Scientist: The starting design is a 73-residue minibinder against an ABC transporter from Thermoplasmatales, possibly just one domain of it.

Target: MIEIKNVDKYYIKKGILKRDVFYALKDVNISFYPGKIYSIFGKSGSGKTTLANIISGYKKPDKGSVLYKNGIKIRYVFQDPYISLNITKDVKWHIETSAGLNNIDLNYAWYIFNSTGLDKDLYEYRSVESLSGGERQLLAFAMAYLQKPDVIVLDEAFSYLDTLNLRRVFEVLKRTKNNILYIYFDNDINRCLFLSDFIYVLNNGSLVESGTPDMMIKNPGAFMRNIIEKMPDYRKRI

Starting binder: MFSEEQLAQARAKAEKAAKQWGGDLEEDGYEVSIEQDDDPNSAVFTYANDDAVIRVRVASDDDGDLEYEFEFV

Co-folded model of the target and the binder:
């Protein structure tokens, strides 16, 4: 469980006439409970990255607090998978080294890799540089999973995946959500609606709406109504 | 535990990883602290300032190559 209580995050910038205070987050309150997949939906500049940085403990809030369950292990899957990957090494090195460092059976490690939609026999000797962006994202996810976390923060982590591989990795998340709390940040509402049990909507640093996918489709709040009403038929989900 | 030579290599690896996420550590005033582990040989490098904390675990694989993982909270 993670609790975000009255969190502000701001920066002081020199303006044209005087100093300007920019609130990346303003009075944010969120609770994350085990057994659900949560999404944070928001457009670029809404504060998603700042919130992800605060949840993970990378950045400190300027006001308010973040409360964690004692002994919690959080892992972060970056939008740019190169942050966590060694481009001079192949897939085999990444999977087997991570498994060894985390005391995981190699057969199980490769089972997880295969579950993401990649085939060990086709990929194990591929260099990271030879992979597609989506393939790198799947590898980065597998590595985070193999670290045995309580929470995985997914920061636009599947943006390059095609529909088939997206469905496969989403099924892994749904299958494992009782063991790992997933917090999924994205600017694509369709992905959030398809994946998540609950959605928080972030706009200009504030939470403006929240609810289940069904509630947002059937009875959207004021902010989401225009977005939901302009979308094509949701009965054909990914 | 890492030898002095291994620890220097691990620190260089940790600093490179921390810069990939946190940017210029010196300009932003990060201070580093180190915790070593006897079994397996690994060390956690914590880079912290008033605003941020970056933790990097560096460990040796069976071939002596160094790998890192970011640790959070």
């Amino acid at each position: 469980m993670i609790e975000i209580k009255n969190v502000d995050k701001y920066y002081i910038k020199k303006g044209i006439l005087k100093r300007d205070v920019f609130y990346a987050l303003k009075d944010v309150n969120i609770s994350f409970y085990p057994g659900k997949i949560y999404s944070i939906f928001g457009k670029s500049g809404s504060g998603k990255t700042t919130l992800a940085n605060i949840i993970s403990g990378y950045k400190k809030p300027d006001k308010g607090s973040v409360l964690y369950k004692n002994g919690i292990k959080i892992r972060y899957v970056f939008q740019d998978p190169y942050i966590s990957l060694n481009i001079t090494k192949d897939v085999k090195w990444h999977i087997e080294t991570s498994a060894g460092l985390n005391n995981i059976d190699l057969n199980y490690a490769w089972y997880i890799f295969n579950s993401t939609g990649l085939d060990k026999d086709l990929y194990e000797y591929r260099s990271v540089e030879s992979l597609s962006g989506g393939e790198r994202q799947l590898l980065a996810f597998a590595m985070a999973y193999l670290q045995k976390p309580d929470v995985i923060v997914l920061d636009e982590a599947f943006s390059y995946l095609d529909t088939l591989n997206l469905r496969r990795v989403f099924e892994v998340l749904k299958r494992t959500k009782n063991n790992i709390l997933y917090i999924y940040f994205d600017n694509d509402i369709n992905r959030c609606l398809f994946l998540s049990d609950f959605i928080y909507v972030l706009n200009n640093g504030s939470l403006v709406e929240s609810g289940t996918p069904d509630m947002m489709i059937k009875n959207p709040g004021a902010f989401m109504r225009n977005i939901i009403e302009k979308m094509p038929d949701y009965r054909k989900r990914i | 535990m890492f030898s002095e030579e291994q620890l220097a290599q691990a620190r260089a690896k940790a600093e490179k990883a921390a810069k990939q996420w946190g940017g210029d550590l010196e300009e932003d005033g990060y201070e580093v602290s180190i915790e070593q582990d006897d079994d397996p040989n690994s060390a956690v490098f914590t880079y912290a300032n008033d605003d941020a904390v970056i933790r990097v675990r560096v460990a040796s694989d069976d071939d002596g190559d160094l790998e890192y993982e970011f640790e959070f909270v």

How does it sit?

Colleague: Binder Val53 pairs backbones with target Tyr58, beside a salt-bridge anchor from binder Asp51 to target Lys9 and Lys59. Binder Trp21, Phe70 and Phe72 cover a largely hydrophobic patch including target Tyr58, Tyr76, Phe78 and Ile83. The binder's fourth strand reaches the target helix bearing Trp93, Thr97 and Leu101. All structures and binding outcomes here are predictions, untested by experiment.

Scientist: What does the first trial, p.Ile54Val + p.Asp61Asn + p.Leu66Gly + p.Glu69Asp, do to the binder?

Colleague: Predicted binding is greatly reduced. Originally, strand residues Ile54 and Glu69 meet target Tyr58 and Asn102, while loop residue Asp61 hydrogen-bonds to target Trp93, which Leu66 grazes. Shorter side chains and a flexible glycine could loosen this arrangement, but the variant has no reliable placement, and no single replacement can be blamed.

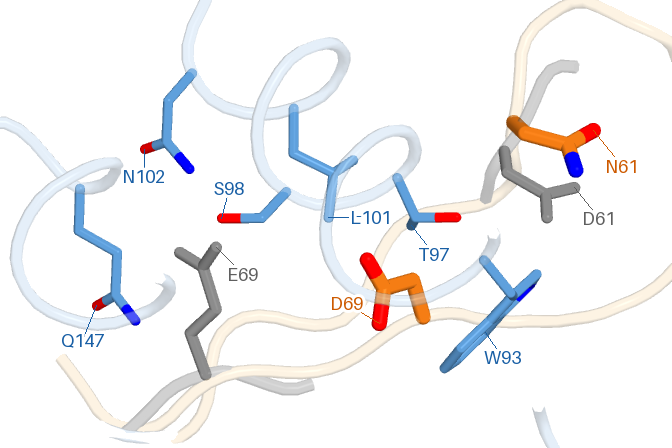
The p.Glu69Asp and p.Asp61Asn sites, overlaid on the earlier pose near target Trp93 and Asn102, with old side chains gray, new ones orange and target residues blue. In every panel, a dashed line is a polar contact in that particular model; a bond that most other predictions lack is treated as absent in the text.

Scientist: And p.Phe72Tyr, in the binder's tail?

Colleague: The predicted effect is negative, so the starting design remains the current lead. Both rings lie against target Ser56, Ile74, Arg75 and Tyr76, so the contacts don't explain it. Perhaps the hydroxyl is costly to bury.

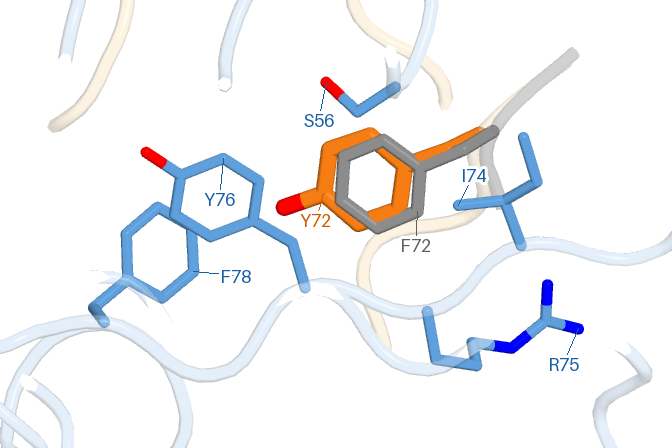
Binder p.Phe72Tyr beside target Ser56, Ile74, Arg75 and Tyr76.

Scientist: What about p.Trp21Leu + p.Asp51Phe?

Colleague: The modelled interface deteriorates sharply, leaving no trustworthy pose. Trp21, in the first helix, had covered target Tyr58, Tyr76 and Phe78. Leucine offers less surface, and phenylalanine cannot reproduce loop residue Asp51's salt bridges to the target lysines. Either could matter, and neither is kept.

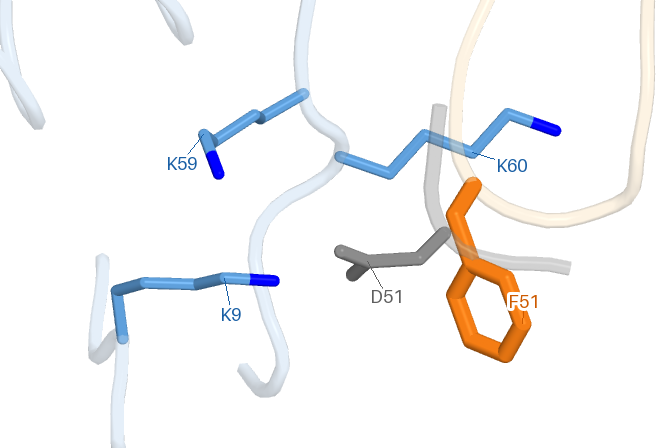
Binder p.Asp51Phe near target Lys9, Lys59 and Lys60.

Scientist: How does p.Tyr68Trp, on the fourth strand, fare?

Colleague: It is expected to enhance affinity and becomes the current lead. The binder's tyrosine hydrogen-bonded to the backbone of target Ile83, whereas tryptophan rests against target Ser84. The broader ring may cover this surface better, though that is tentative, since binder contacts with target Lys89, Trp93 and Leu101 also disappear.

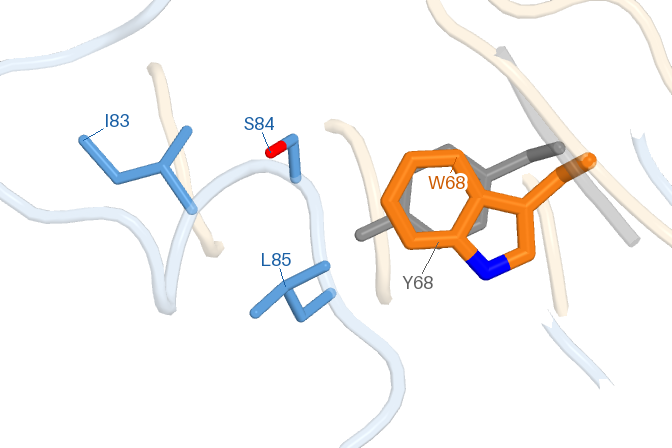
Binder p.Tyr68Trp alongside target Ile83, Ser84 and Leu85.

Scientist: What happens with p.Val73Arg, at the binder's C-terminus?

Colleague: That variant is expected to be a weaker binder, and valine stays. Arginine still touches target Tyr68 and Ile74 but loses valine's packing and backbone hydrogen bond with target Ser56. The longer side chain may shift the tail.

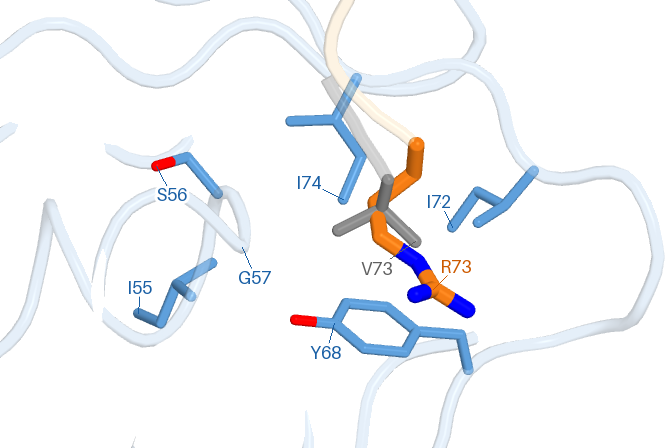
Binder p.Val73Arg near target Ser56, Tyr68 and Ile74.

Scientist: And p.Val73Tyr?

Colleague: Predicted binding is reduced, so it is dropped. The ring meets target Tyr68 and Ile72, and binder Glu69 gains a hydrogen bond to target Gln147, but contact with target Ser56 and Ile74 is lost. In this lead, both larger residues seem to cost the tail its backbone attachment.

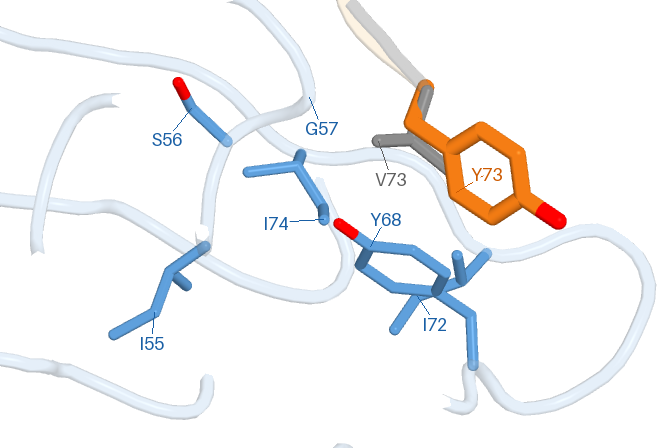
Binder p.Val73Tyr near target Ser56, Tyr68, Ile72 and Ile74.

Scientist: What comes of p.Trp68Phe + p.Phe72Asp?

Colleague: The pair is expected to reduce affinity and is set aside. Phe68 only skims target Ser84. Asp72 hydrogen-bonds to the backbones of target Ile74 and Tyr76 but gives up packing against Arg75 and Tyr76, while the binder's first helix rearranges its contacts. Reduced nonpolar coverage at either position could be responsible.

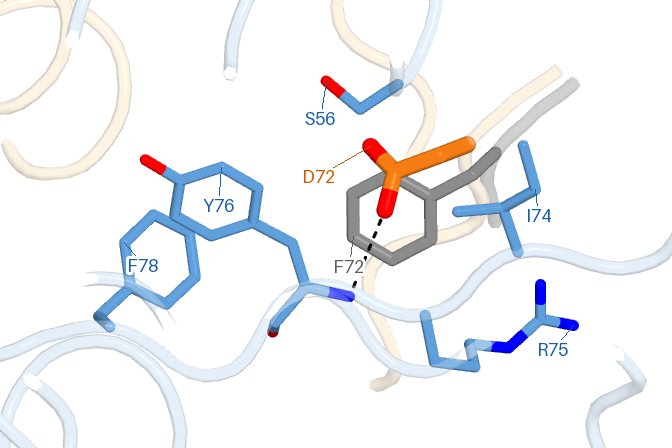
Binder p.Phe72Asp among target Ser56, Ile74, Arg75 and Tyr76.

Scientist: How about p.Trp21Ile?

Colleague: Predicted binding is essentially unchanged, and tryptophan stays. Isoleucine keeps the contacts with target Tyr58, Phe78 and Ile83 and adds a backbone hydrogen bond to Tyr58. Elsewhere, binder Gln20 and Trp68 lose contacts while those with target Lys89, Trp93 and Leu101 return. A nonaromatic hydrophobic residue apparently suffices here.

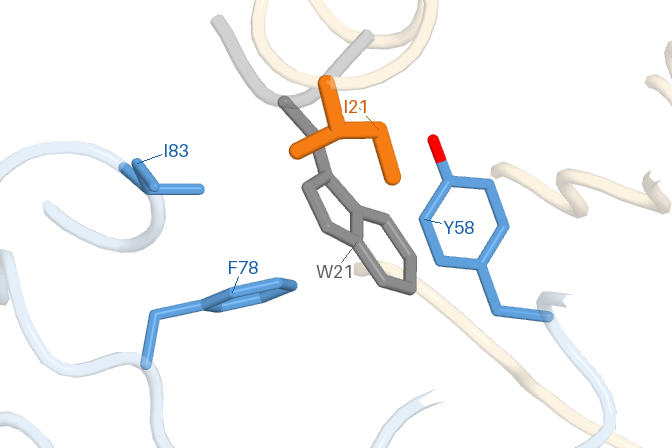
Binder p.Trp21Ile against target Tyr58, Phe78 and Ile83.

Scientist: What does p.Gln20His + p.Asn49Gln give?

Colleague: The predicted effect is strongly negative, and both are discarded. In the first helix, His20 trades hydrogen bonds to the target's Tyr82 and Ile83 backbone for packing on Phe78 and Ile83 and a bond to Asp155. On the second strand, Gln49 loses the backbone hydrogen bond with target Lys60. Binder Asp51 also loses its salt bridge to target Lys59, so a wider shift may be the cause.

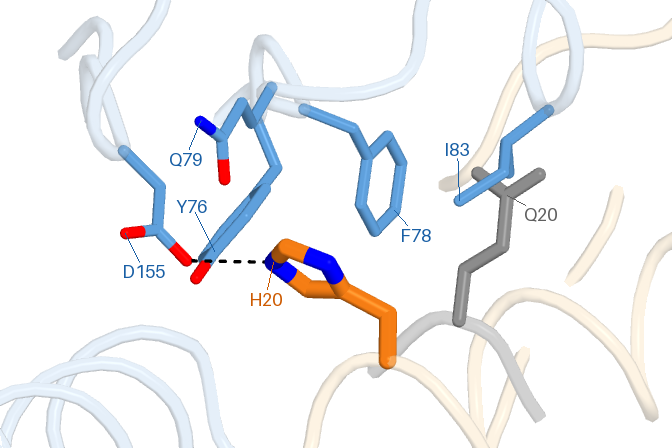
Binder p.Gln20His near target Phe78, Ile83 and Asp155, with the old binder overlaid on the new pose.

Scientist: And p.Glu67Asp, on the fourth strand?

Colleague: Predicted binding stays about level, so the current lead stands. Glutamate lies against target Trp93, Thr97 and Leu101, and the shorter aspartate no longer reaches Trp93. That contact seems to contribute little when an acidic side chain makes it.

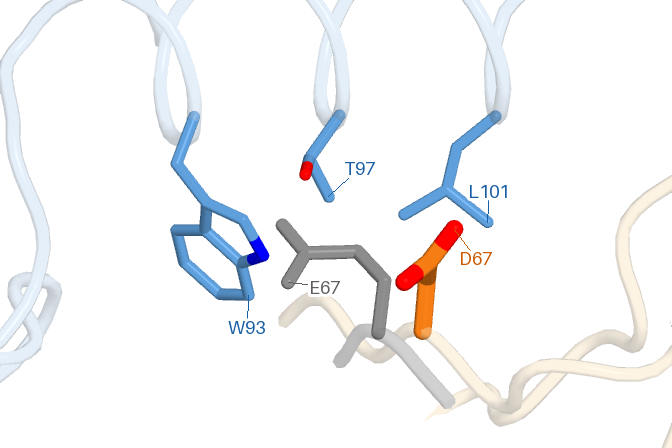
Binder p.Glu67Asp facing target Trp93, Thr97 and Leu101.

Scientist: What about p.Asp50Glu?

Colleague: The predicted effect is neutral, and it is not adopted. Either acid at this loop position only brushes target Lys60, so the extra length appears to offer nothing.

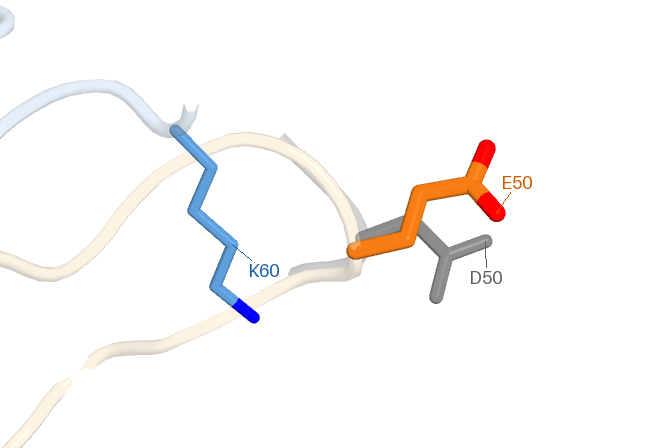
Binder p.Asp50Glu beside target Lys60.

Scientist: How does p.Glu67Phe turn out?

Colleague: The modelled interface improves, making this the current lead. Phenylalanine retains target Trp93, Thr97 and Leu101 and also reaches Ser98 and Met143. This largely nonpolar site probably suits a ring better than either acid. Binder Pro40 and Ala59 gain packing on target Leu101 and Asp61 regains its bond to target Trp93, although binder Gln20 and Asn49 lose hydrogen bonds.

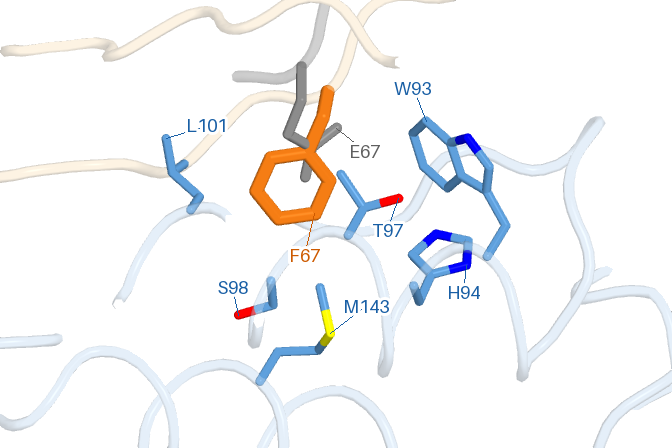
Binder p.Glu67Phe among target Trp93, Thr97, Ser98, Leu101 and Met143.

Scientist: What happens with p.Phe72Leu + p.Val73Arg?

Colleague: This variant is expected to be a stronger binder, and both carry forward. Leu72 keeps phenylalanine's contacts with target Ser56, Tyr58 and Tyr76. Arg73 leaves target Ile72, stays against Tyr68 and Ile74, and adds backbone hydrogen bonds with Ile74 and Arg75. Unlike in the earlier arginine trial, valine has no bond to target Ser56 left to lose. Leucine may also let the tail settle differently, but neither replacement can take the credit alone.

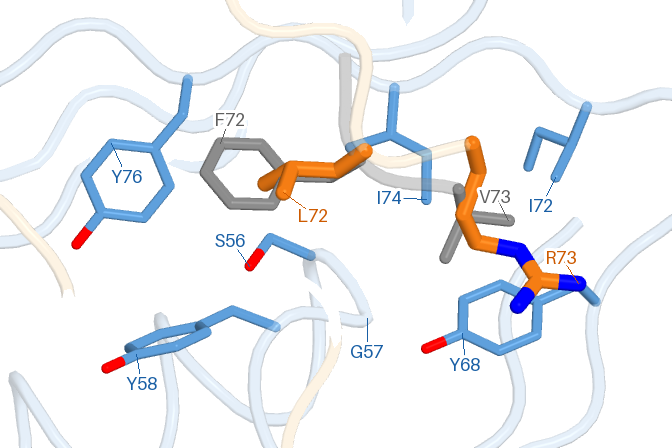
Binder p.Phe72Leu + p.Val73Arg near target Ser56, Tyr58, Tyr68, Ile74 and Tyr76.

Scientist: And p.Gln20Ser + p.Asp39Asn + p.Leu66Pro + p.Glu71Ile?

Colleague: Predicted binding is improved, and all four join the current lead. Local contacts change little: Ser20 still meets target Ile83, and Ile71 target Arg75. In the loops, Asn39 grazes target Leu101, and Pro66 grazes Trp93 but no longer Asn86. Elsewhere, binder Arg57 gains a hydrogen bond to target Asn102, binder Glu69 loses one to target Ser98, and binder Asp61 and Asp63 take over from Asp65 in pairing with target Lys89. Proline might stiffen that acidic loop, though the contributions cannot be separated.

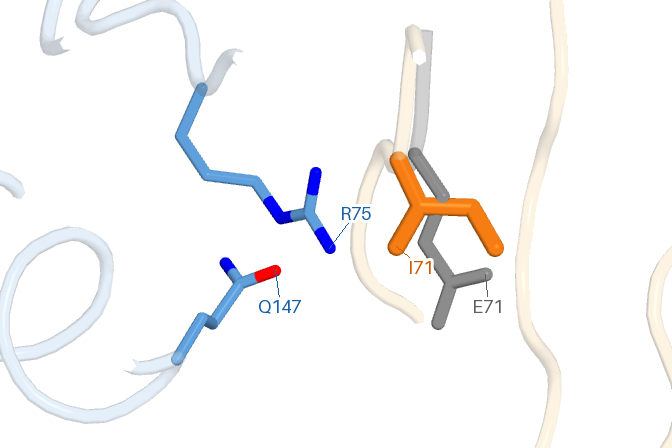
Binder p.Glu71Ile near target Arg75 and Gln147.

Scientist: What does p.Trp21Arg do?

Colleague: It is expected to reduce affinity, so tryptophan remains. Arginine hydrogen-bonds to target Asn53 and still covers Tyr58 and Phe78, with a backbone bond to Tyr58, but loses Tyr76. Binder Asp61 also loses its salt bridge to target Lys89. Since isoleucine was tolerated, placing a charge on this hydrophobic patch is the likelier problem.

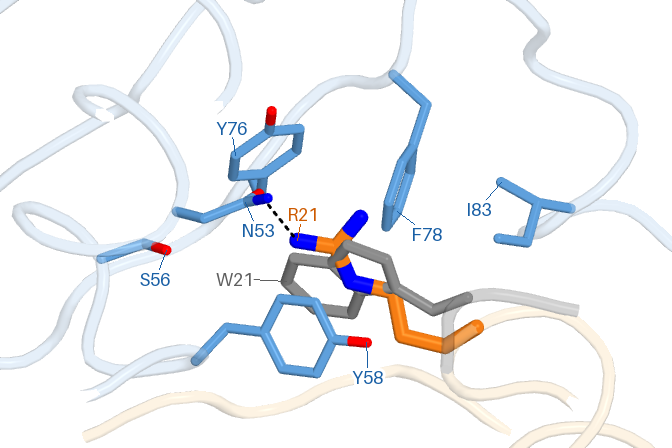
Binder p.Trp21Arg near target Asn53, Tyr58, Tyr76 and Phe78.

Scientist: Which design is best overall?

Colleague: The one carrying p.Gln20Ser + p.Asp39Asn + p.Leu66Pro + p.Glu67Phe + p.Tyr68Trp + p.Glu71Ile + p.Phe72Leu + p.Val73Arg. It is expected to be a far stronger binder than the start, with a confidently modelled interface.

Final binder: MFSEEQLAQARAKAEKAAKSWGGDLEEDGYEVSIEQDDNPNSAVFTYANDDAVIRVRVASDDDGDPFWEFILR

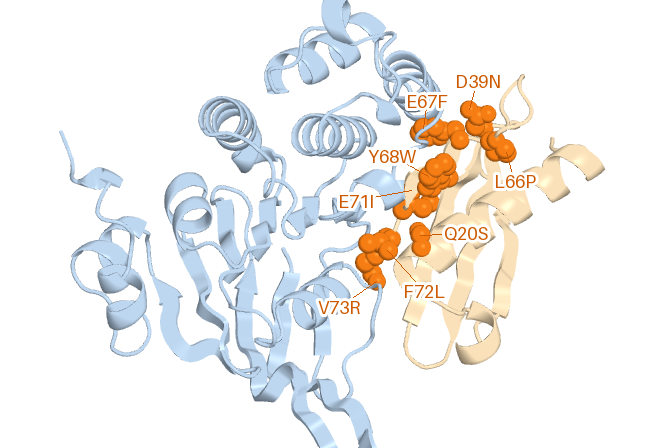
The final complex, with the target pale blue, the binder pale orange and side chains differing from the start as orange spheres.

Scientist: So what does this target want from a binder?

Colleague: The predictions favor nonpolar coverage framed by polar anchors. The clearest gains come from phenylalanine at binder position 67, against target Trp93, Leu101 and Met143, and tryptophan at 68, along target residues 83 to 86. Position 21 suits tryptophan or isoleucine, while Phe70 covers target Phe78 and Ile83. Position 72 suits phenylalanine, or leucine when paired with Arg73.

The best model also keeps binder Val53's backbone pairing with target Tyr58, Asp51 between target Lys9 and Lys59, acidic loop residues near target Lys89, and Arg57 and Glu69 bonded to target Asn102, though none is tested alone. The predictions argue against arginine at 21, tyrosine at 72, and enlarging residue 73 when that costs its backbone bond. Aspartate at 72 and phenylalanine at 51 are suspect too, but appear only alongside other replacements.